The target was glutaredoxin from Gammaproteobacteria.

Target sequence: MRLTLFQRDHCHLCDLAYEVLVAAGVPDFDPVWIDGDAALEALYGMRIPVLRREDTAAELDWPFAADAVRQFLATS

Starting antibody Fv, with heavy (HC) and light (LC) chains each numbered sequentially: VH: QVQLVQSGAEVKKPGASVKVSCKAFGYTSTNYDIHWVRQAPGQGLEWVGWIPRIGGFKRYAQKFQGRVTMTRDTSISTAYMELSRLRSDDTAVYYCARTSEESRRNILFYWGQGTMVTVSS VL: DIQMTQSPSSVSASVGDRVTIACQASQSVSIKLNWYQQRPGKAPQLLIYKASNLQSGVPSRFSGSGSGTDFTLTINSLQPEDFATYYCQQNKILPLTFGGGTKLEIK

This is the structural model for those sequences.
């Protein structure tokens, strides 16, 4: 399963999201830094960090805990 | 002052493995991400991979996938890059580089001195 | 992957000259573009990050500009220590990719 984490360079909540993803047992993800990208800032700027499943295009907005991430990944 | 000190030069035969260390001084490496970059003789810079400060998530350049492993030991502020099944075109200087508070993920603020790895038969 | 193209590949210049180095990305990197200096036999050192911000300790004769796909590094009033190879690098997405380098030589 391919996962994307939308984030910023200077983002304490994004650091917390990394810790949550570790606790949830997520093995890998593609980082995307939205800083200065007008389209990505419009989509995600007020929502980051955002986890997206690339297989379904479903998104999980912050805040999320490890159980929420596991449920998100298990949903078909 | 941030300083990254790498292990010494290595000479290897094709098919062998090499493990390069990168020790951080003046801070703990657990607070910052580490990138590895190599430079073949007379050539430019090539990104090898990234190990975030949270060691469960790593990313390697596609050409190294399956041959490179990046690890860290936070108790001694040291990161490692191991490259296996060495070929002559792996001959390069291997640099570690770390991020900083200004960008915690992907700007290479501080570089180690480099480790020359020579692969020859 | 984002391809980074630098020009020129080399330039000869004299102390006191002004030099401009160009970097083009194959797709927009917004402002996520960095410049490094590498002196012969030394590791690269960060000069400029986020297109135009000077790293601590970098002389003001260095400047960076651009956004999107086209970027420049300008060195005003070259000093003897500026004769080195310069690399641009994008950090918008992985893999991080570098330009091919510009070697600045003394004339």
């Amino acid at each position: 399963m391919r996962l994307t984490l939308f984030q910023r360079d200077h983002c304490h909540l994004c650091d917390l999201a990394y810790e949550v993803l570790v606790a949830a047992g997520v093995p890998d993800f593609d980082p995307v830094w939205i800083d200065g990208d007008a389209a990505l800032e419009a989509l995600y700027g007020m929502r980051i960090p955002v986890l997206r499943r690339e297989d379904t295009a479903a998104e999980l907005d912050w805040p999320f805990a490890a159980d929420a991430v596991r449920q998100f990944l298990a949903t078909s | 002052q941030v300083q990254l000190v790498q292990s010494g030069a290595e000479v290897k035969k094709p098919g062998a493995s090499v493990k390069v260390s990168c020790k951080a001084f003046g801070y703990t490496s657990t607070n910052y991400d580490i990138h590895w970059v190599r430079q073949a003789p007379g050539q430019g810079l090539e990104w090898v991979g990234w190990i975030p400060r949270i060691g469960g998530f790593k990313r390697y350049a596609q050409k190294f996938q399956g041959r490179v492993t990046m690890t860290r030991d936070t108790s001694i502020s040291t990161a490692y890059m191991e490259l296996s099944r060495l070929r002559s075109d792996d001959t390069a200087v291997y640099y570690c580089a770390r991020t900083s508070e200004e960008s915690r993920r992907n700007i290479l603020f501080y570089w180690g001195q480099g480790t020359m790895v020579t692969v020859s038969s | 992957d984002i391809q980074m193209t630098q020009s020129p590949s080399s330039v000869s210049a004299s102390v006191g000259d002004r030099v401009t180095i160009a970097c083009q990305a194959s797709q927009s990197v917004s402002i996520k573009l960095n410049w490094y200096q590498q002196r012969p036999g030394k590791a690269p050192q960060l000069l400029i990050y986020k297109a135009s911000n000077l790293q601590s300790g970098v002389p003001s004769r260095f400047s960076g500009s651009g956004s999107g796909t086209d970027f420049t590094l300008t060195i005003n009033s070259l000093q003897p220590e500026d004769f080195a190879t310069y690399y641009c690098q994008q950090n918008k997405i992985l893999p991080l990719t570098f330009g091919g380098g510009t070697k600045l030589e003394i004339k």

All structures were computer models, and every effect on binding was predicted from them rather than measured.

The LC I93→V candidate was predicted to bind better than the starting design. In CDR-L3, isoleucine had made no stable contact, whereas valine grazed target P31, V32 and W33. The shorter side chain may have let the loop settle against this strand. The mutation was carried forward.

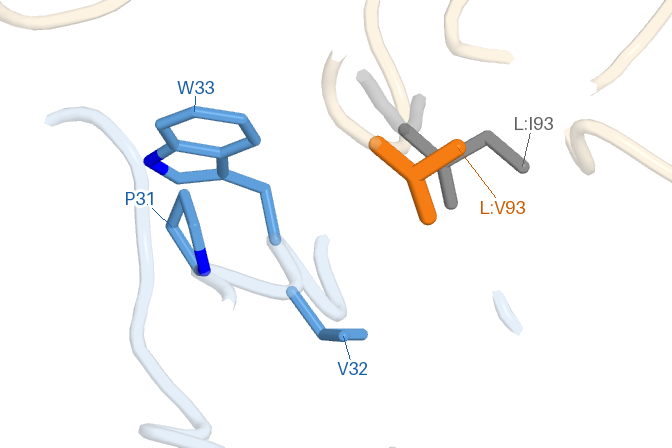
LC I93→V beside target P31, V32 and W33, with the old side chain gray, the new one orange and target residues blue. The close-ups each come from a single predicted structure, whose polar contacts are dashed; the text goes by what most predictions agree on, which may be fewer bonds.

HC W50→F amounted to a downgrade in predicted binding. The CDR-H2 tryptophan had rested against target Y18 and P31, but phenylalanine held neither, and other contacts went too, including HC R105 with target Y18. A single ring was probably too small to span the space, so tryptophan stayed.

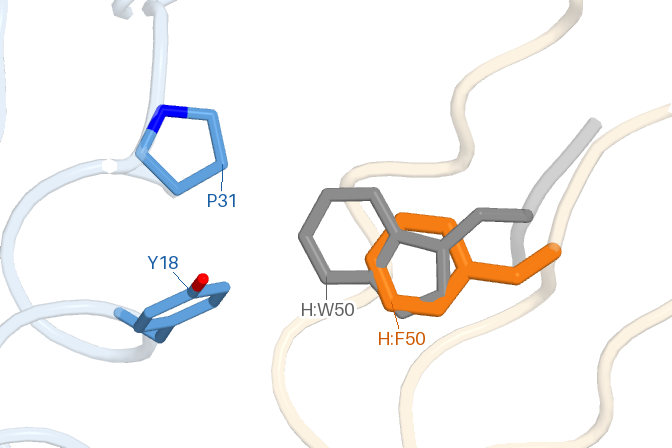
HC W50→F with target Y18 and P31.

Given LC S30→H, the model expected diminished binding. In CDR-L1, serine had hydrogen-bonded to the backbone of target D35 and leaned on D37. Histidine bonded instead to the target's G36 backbone and to D37, lying against both. These new contacts did not readily explain the decline, though the original backbone bond may have suited the loop better. Serine was retained.

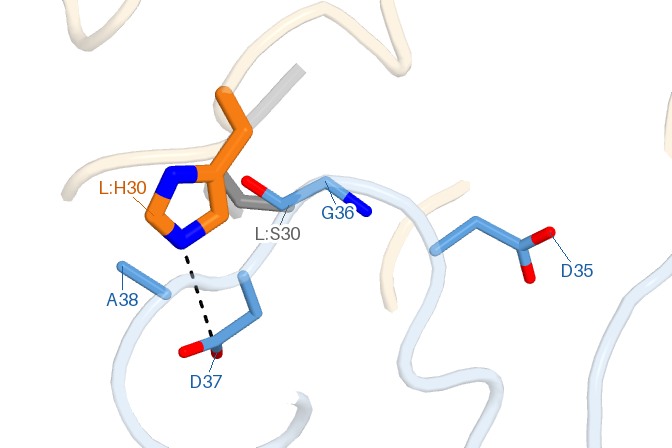
LC S30→H along the target stretch from D35 to A38.

For LC K92→R together with LC V93→I, the computed direction of binding was downward. Lysine had formed a salt bridge with target D37 and a backbone-to-backbone hydrogen bond with target W33, while arginine only brushed those residues and L40. The return to isoleucine also gave up valine's light touch on the target strand. This candidate could not separate the two effects, and neither mutation was kept.

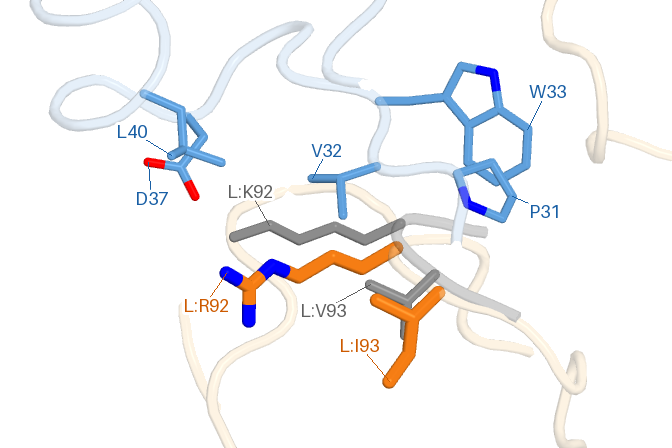
LC K92→R and LC V93→I with target P31, V32, W33, D37 and L40.

HC I107→L made for a far better binder in the prediction. Neither residue at this CDR-H3 position had a lasting contact with the target, although LC V93 now nestled against target V32. Leucine's different branching may have adjusted the loop's shape, but the contacts did not account for so large a gain. The mutation joined LC V93 in the best design so far.

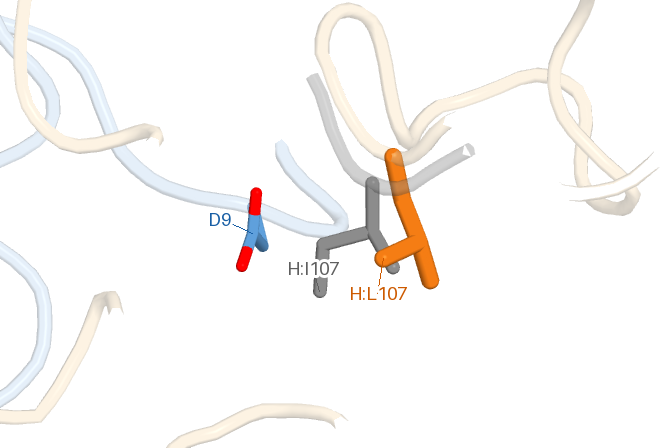
HC I107→L near target D9.

The HC R59→L variant bound better, according to the model. This CDR-H2 arginine had formed salt bridges with target D28 and D30 and a hydrogen bond to the F29 backbone; leucine merely skimmed D28 and F29. Meanwhile, HC W50 gained contact with target W33, and HC P52 and F57 with target Y18. Exposed salt bridges often contribute little because water competes for the charges, so the added aromatic packing plausibly outweighed their loss. Leucine was adopted.

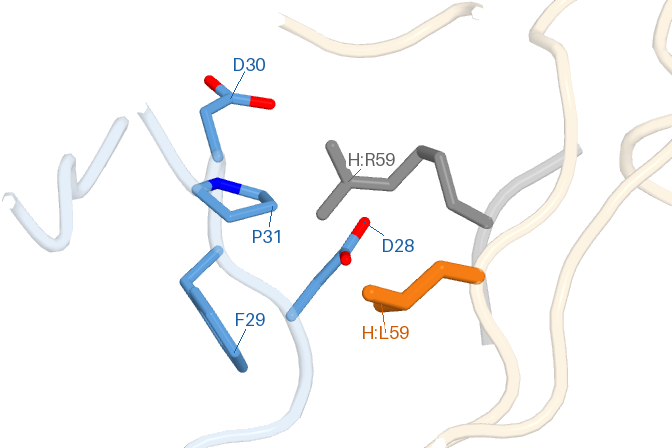
HC R59→L with target D28, F29, D30 and P31.

HC S103→I with HC F109→A counted as a predicted upgrade. In CDR-H3, serine had hydrogen-bonded to target H10, whereas isoleucine lay against target D9. HC position 109 had no persistent target contact before or after. New hydrogen bonds linked HC E102 to target H10 and HC K58 to target P27, while the losses included the salt bridge from HC R53 to target D15. Neither mutation could be credited alone for the gain, and both were carried forward.

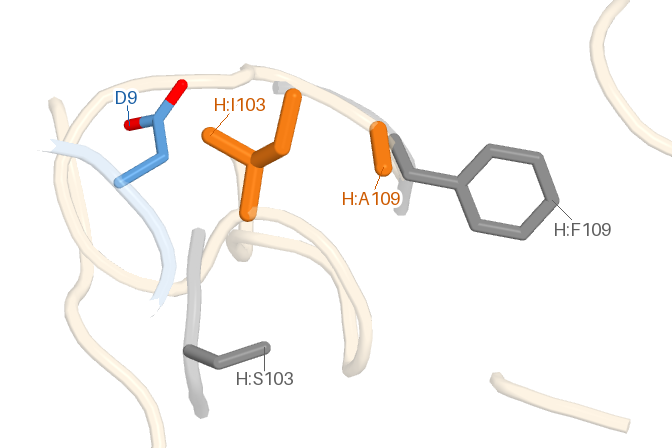
HC S103→I and HC F109→A with target D9, the old binder overlaid on the new pose.

With HC W50→Y, expected binding was greatly diminished. Tryptophan had by now engaged target Y18 and W33, and tyrosine kept hold of neither. The backbone bond between HC K58 and target P27 also disappeared. As with phenylalanine, a smaller ring seemed unable to replace the broad indole, and the candidate was dropped.

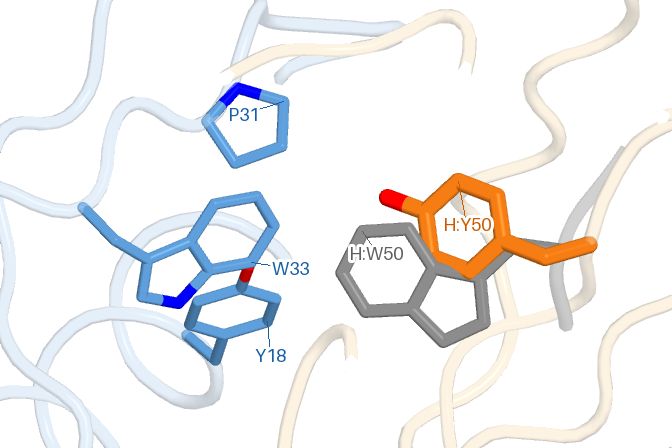
HC W50→Y with target Y18, P31 and W33.

LC I31→Y sent predicted binding sharply downward. This CDR-L1 isoleucine had only grazed target D35 and G36, and tyrosine grazed G36 alone. Farther away, some contacts formed, but HC W50 lost target W33, HC I54 lost target Y18 and HC K58 lost target P27. The bulky ring may have shifted the whole antibody on its target. Isoleucine remained.

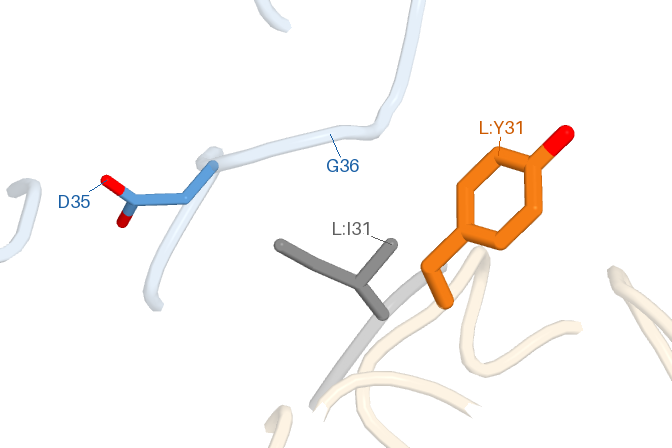
LC I31→Y beside target D35 and G36.

HC F57→V made for a far worse modelled binder. The CDR-H2 phenylalanine had covered a hydrophobic patch formed by target Y18, L21 and V22 on a helix and F29 on a loop. Valine reached only target F29 and P31, and HC W50 and I54 both lost target Y18. It was probably too short to anchor the antibody to the helix, and it was rejected.

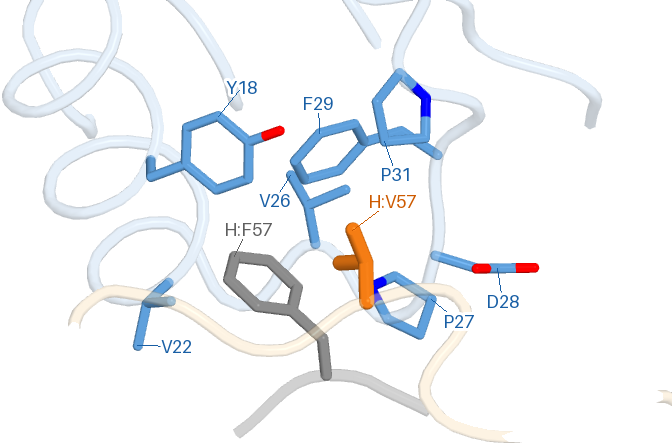
HC F57→V among target residues including Y18, V22, F29 and P31.

The HC E102→Q candidate was computed to bind far worse than the best design so far. The CDR-H3 glutamate had rested on target H10 and made a backbone hydrogen bond to it, while glutamine had no stable target contact. HC K58 and L59 also let go of target P27 and D28. Since the two side chains are similar in size, the charge may have helped position the loop. Glutamate stayed.

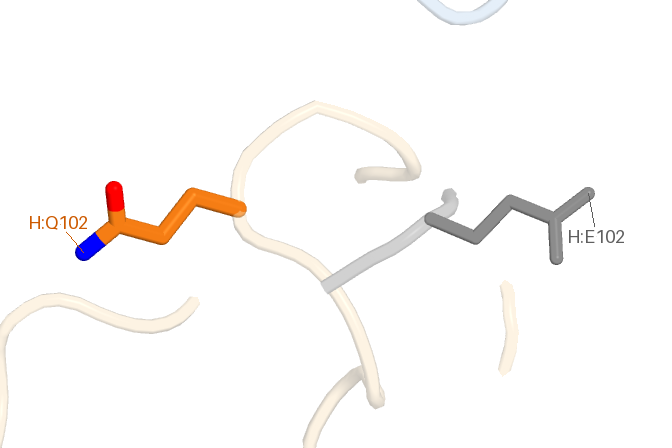
HC E102→Q, the old binder overlaid on the new pose, with no target residue near enough to draw.

LC K92→R, on its own, was a downgrade in computed binding. Arginine preserved both the backbone bond with target W33 and the salt bridge with target D37, so the contacts left the decline unexplained. Both candidates carrying this arginine had fallen behind, suggesting that positive charge alone was not enough. Lysine was kept.

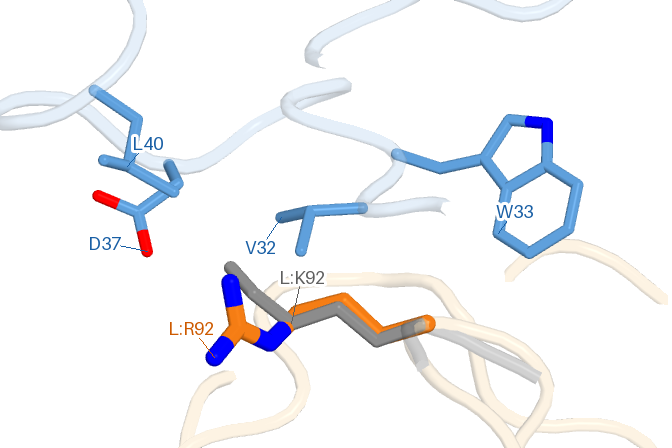
LC K92→R with target V32, W33, D37 and L40.

Given LC S30→T, the model expected much weaker binding. Like serine, threonine bonded to the target's D35 backbone and lay against G36 and D37, but LC V93 lost its packing with target V32. That hardly explained so large a drop. Considered alongside histidine, it hinted that extra bulk was unwelcome here, and serine remained.

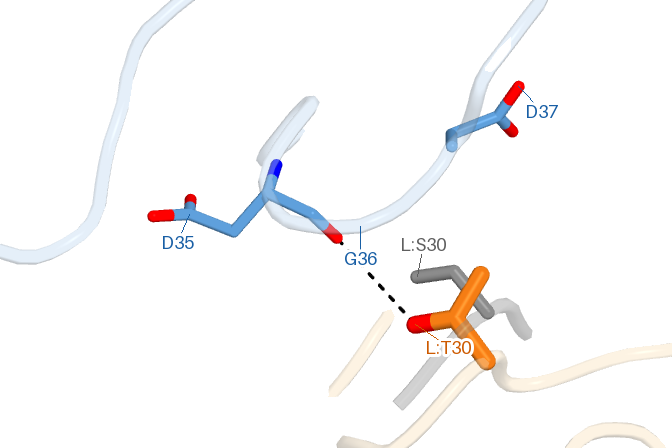
LC S30→T with target D35, G36 and D37.

For HC R105→M, predicted binding moved downward. The CDR-H3 arginine had paired with target D15 in a salt bridge while lying against Y18 and W33. Methionine lost all of this and only brushed target D9. HC R53 regained its bridge to target D15, apparently without making up for a side chain that served both acidic and aromatic partners. Arginine was retained.

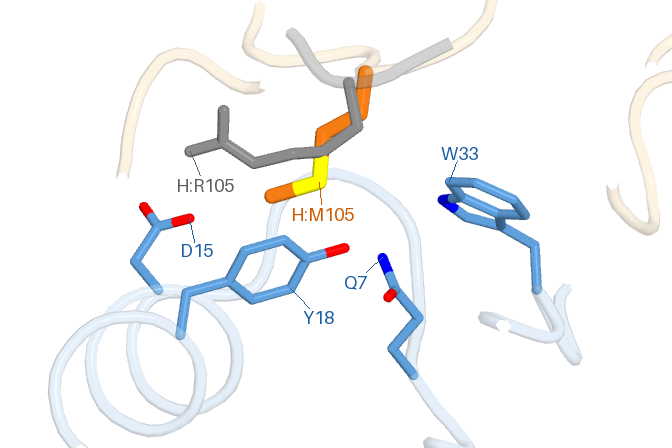
HC R105→M with target Q7, D15, Y18 and W33.

HC F57→Y made for a worse binder in the model. Tyrosine still sat against target L21, V22 and F29 and added hydrogen bonds to the L21 and V26 backbones, but it lost Y18, and HC L59 slipped off target D28. Burying a hydroxyl in this hydrophobic patch may have cost more than the bonds repaid. Phenylalanine stayed.

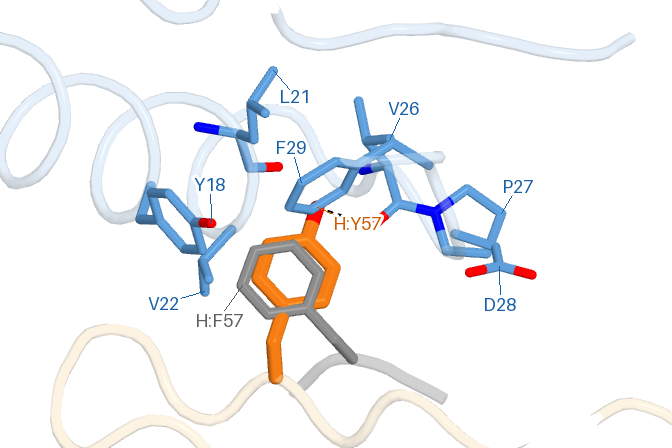
HC F57→Y among target residues including Y18, L21, V22, V26 and F29.

The best design overall combined LC I93→V with HC R59→L, S103→I, I107→L and F109→A. It was predicted to bind far better than the start, and its interface was modelled with confidence.

Final sequences: VH: QVQLVQSGAEVKKPGASVKVSCKAFGYTSTNYDIHWVRQAPGQGLEWVGWIPRIGGFKLYAQKFQGRVTMTRDTSISTAYMELSRLRSDDTAVYYCARTSEEIRRNLLAYWGQGTMVTVSS VL: DIQMTQSPSSVSASVGDRVTIACQASQSVSIKLNWYQQRPGKAPQLLIYKASNLQSGVPSRFSGSGSGTDFTLTINSLQPEDFATYYCQQNKVLPLTFGGGTKLEIK

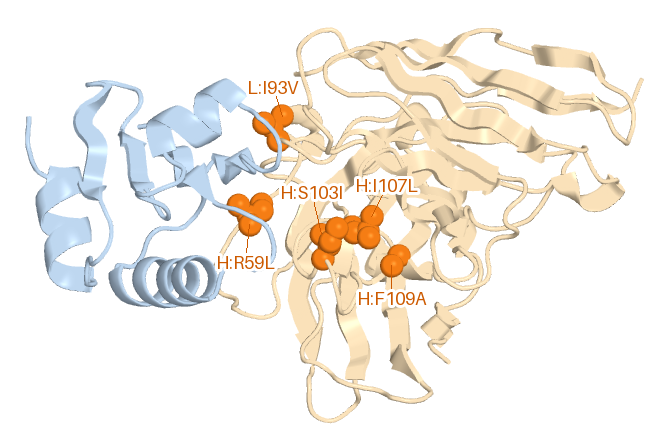
The whole final complex, with the target pale blue, the binder pale orange and side chains that differ from the start as orange spheres.

The predictions favored a binder that covered the target's aromatic and hydrophobic surface with large, well-fitting side chains: tryptophan at HC 50 against target Y18 and W33, and phenylalanine at HC 57 against target Y18, L21, V22 and F29. Around that core, they favored arginine at HC 105 for target D15, lysine at LC 92 for target D37, glutamate at HC 102 beside target H10, and a small serine at LC 30 against the target's D35 backbone.

Predicted gains came from aliphatic residues in supporting positions: valine at LC 93, leucine at HC 59 and 107, and isoleucine at HC 103 paired with alanine at HC 109. The models argued against smaller rings at HC 50, a short or hydroxyl-bearing side chain at HC 57, added bulk at LC 30 or 31, arginine at LC 92, and removing the charge at HC 102 or 105.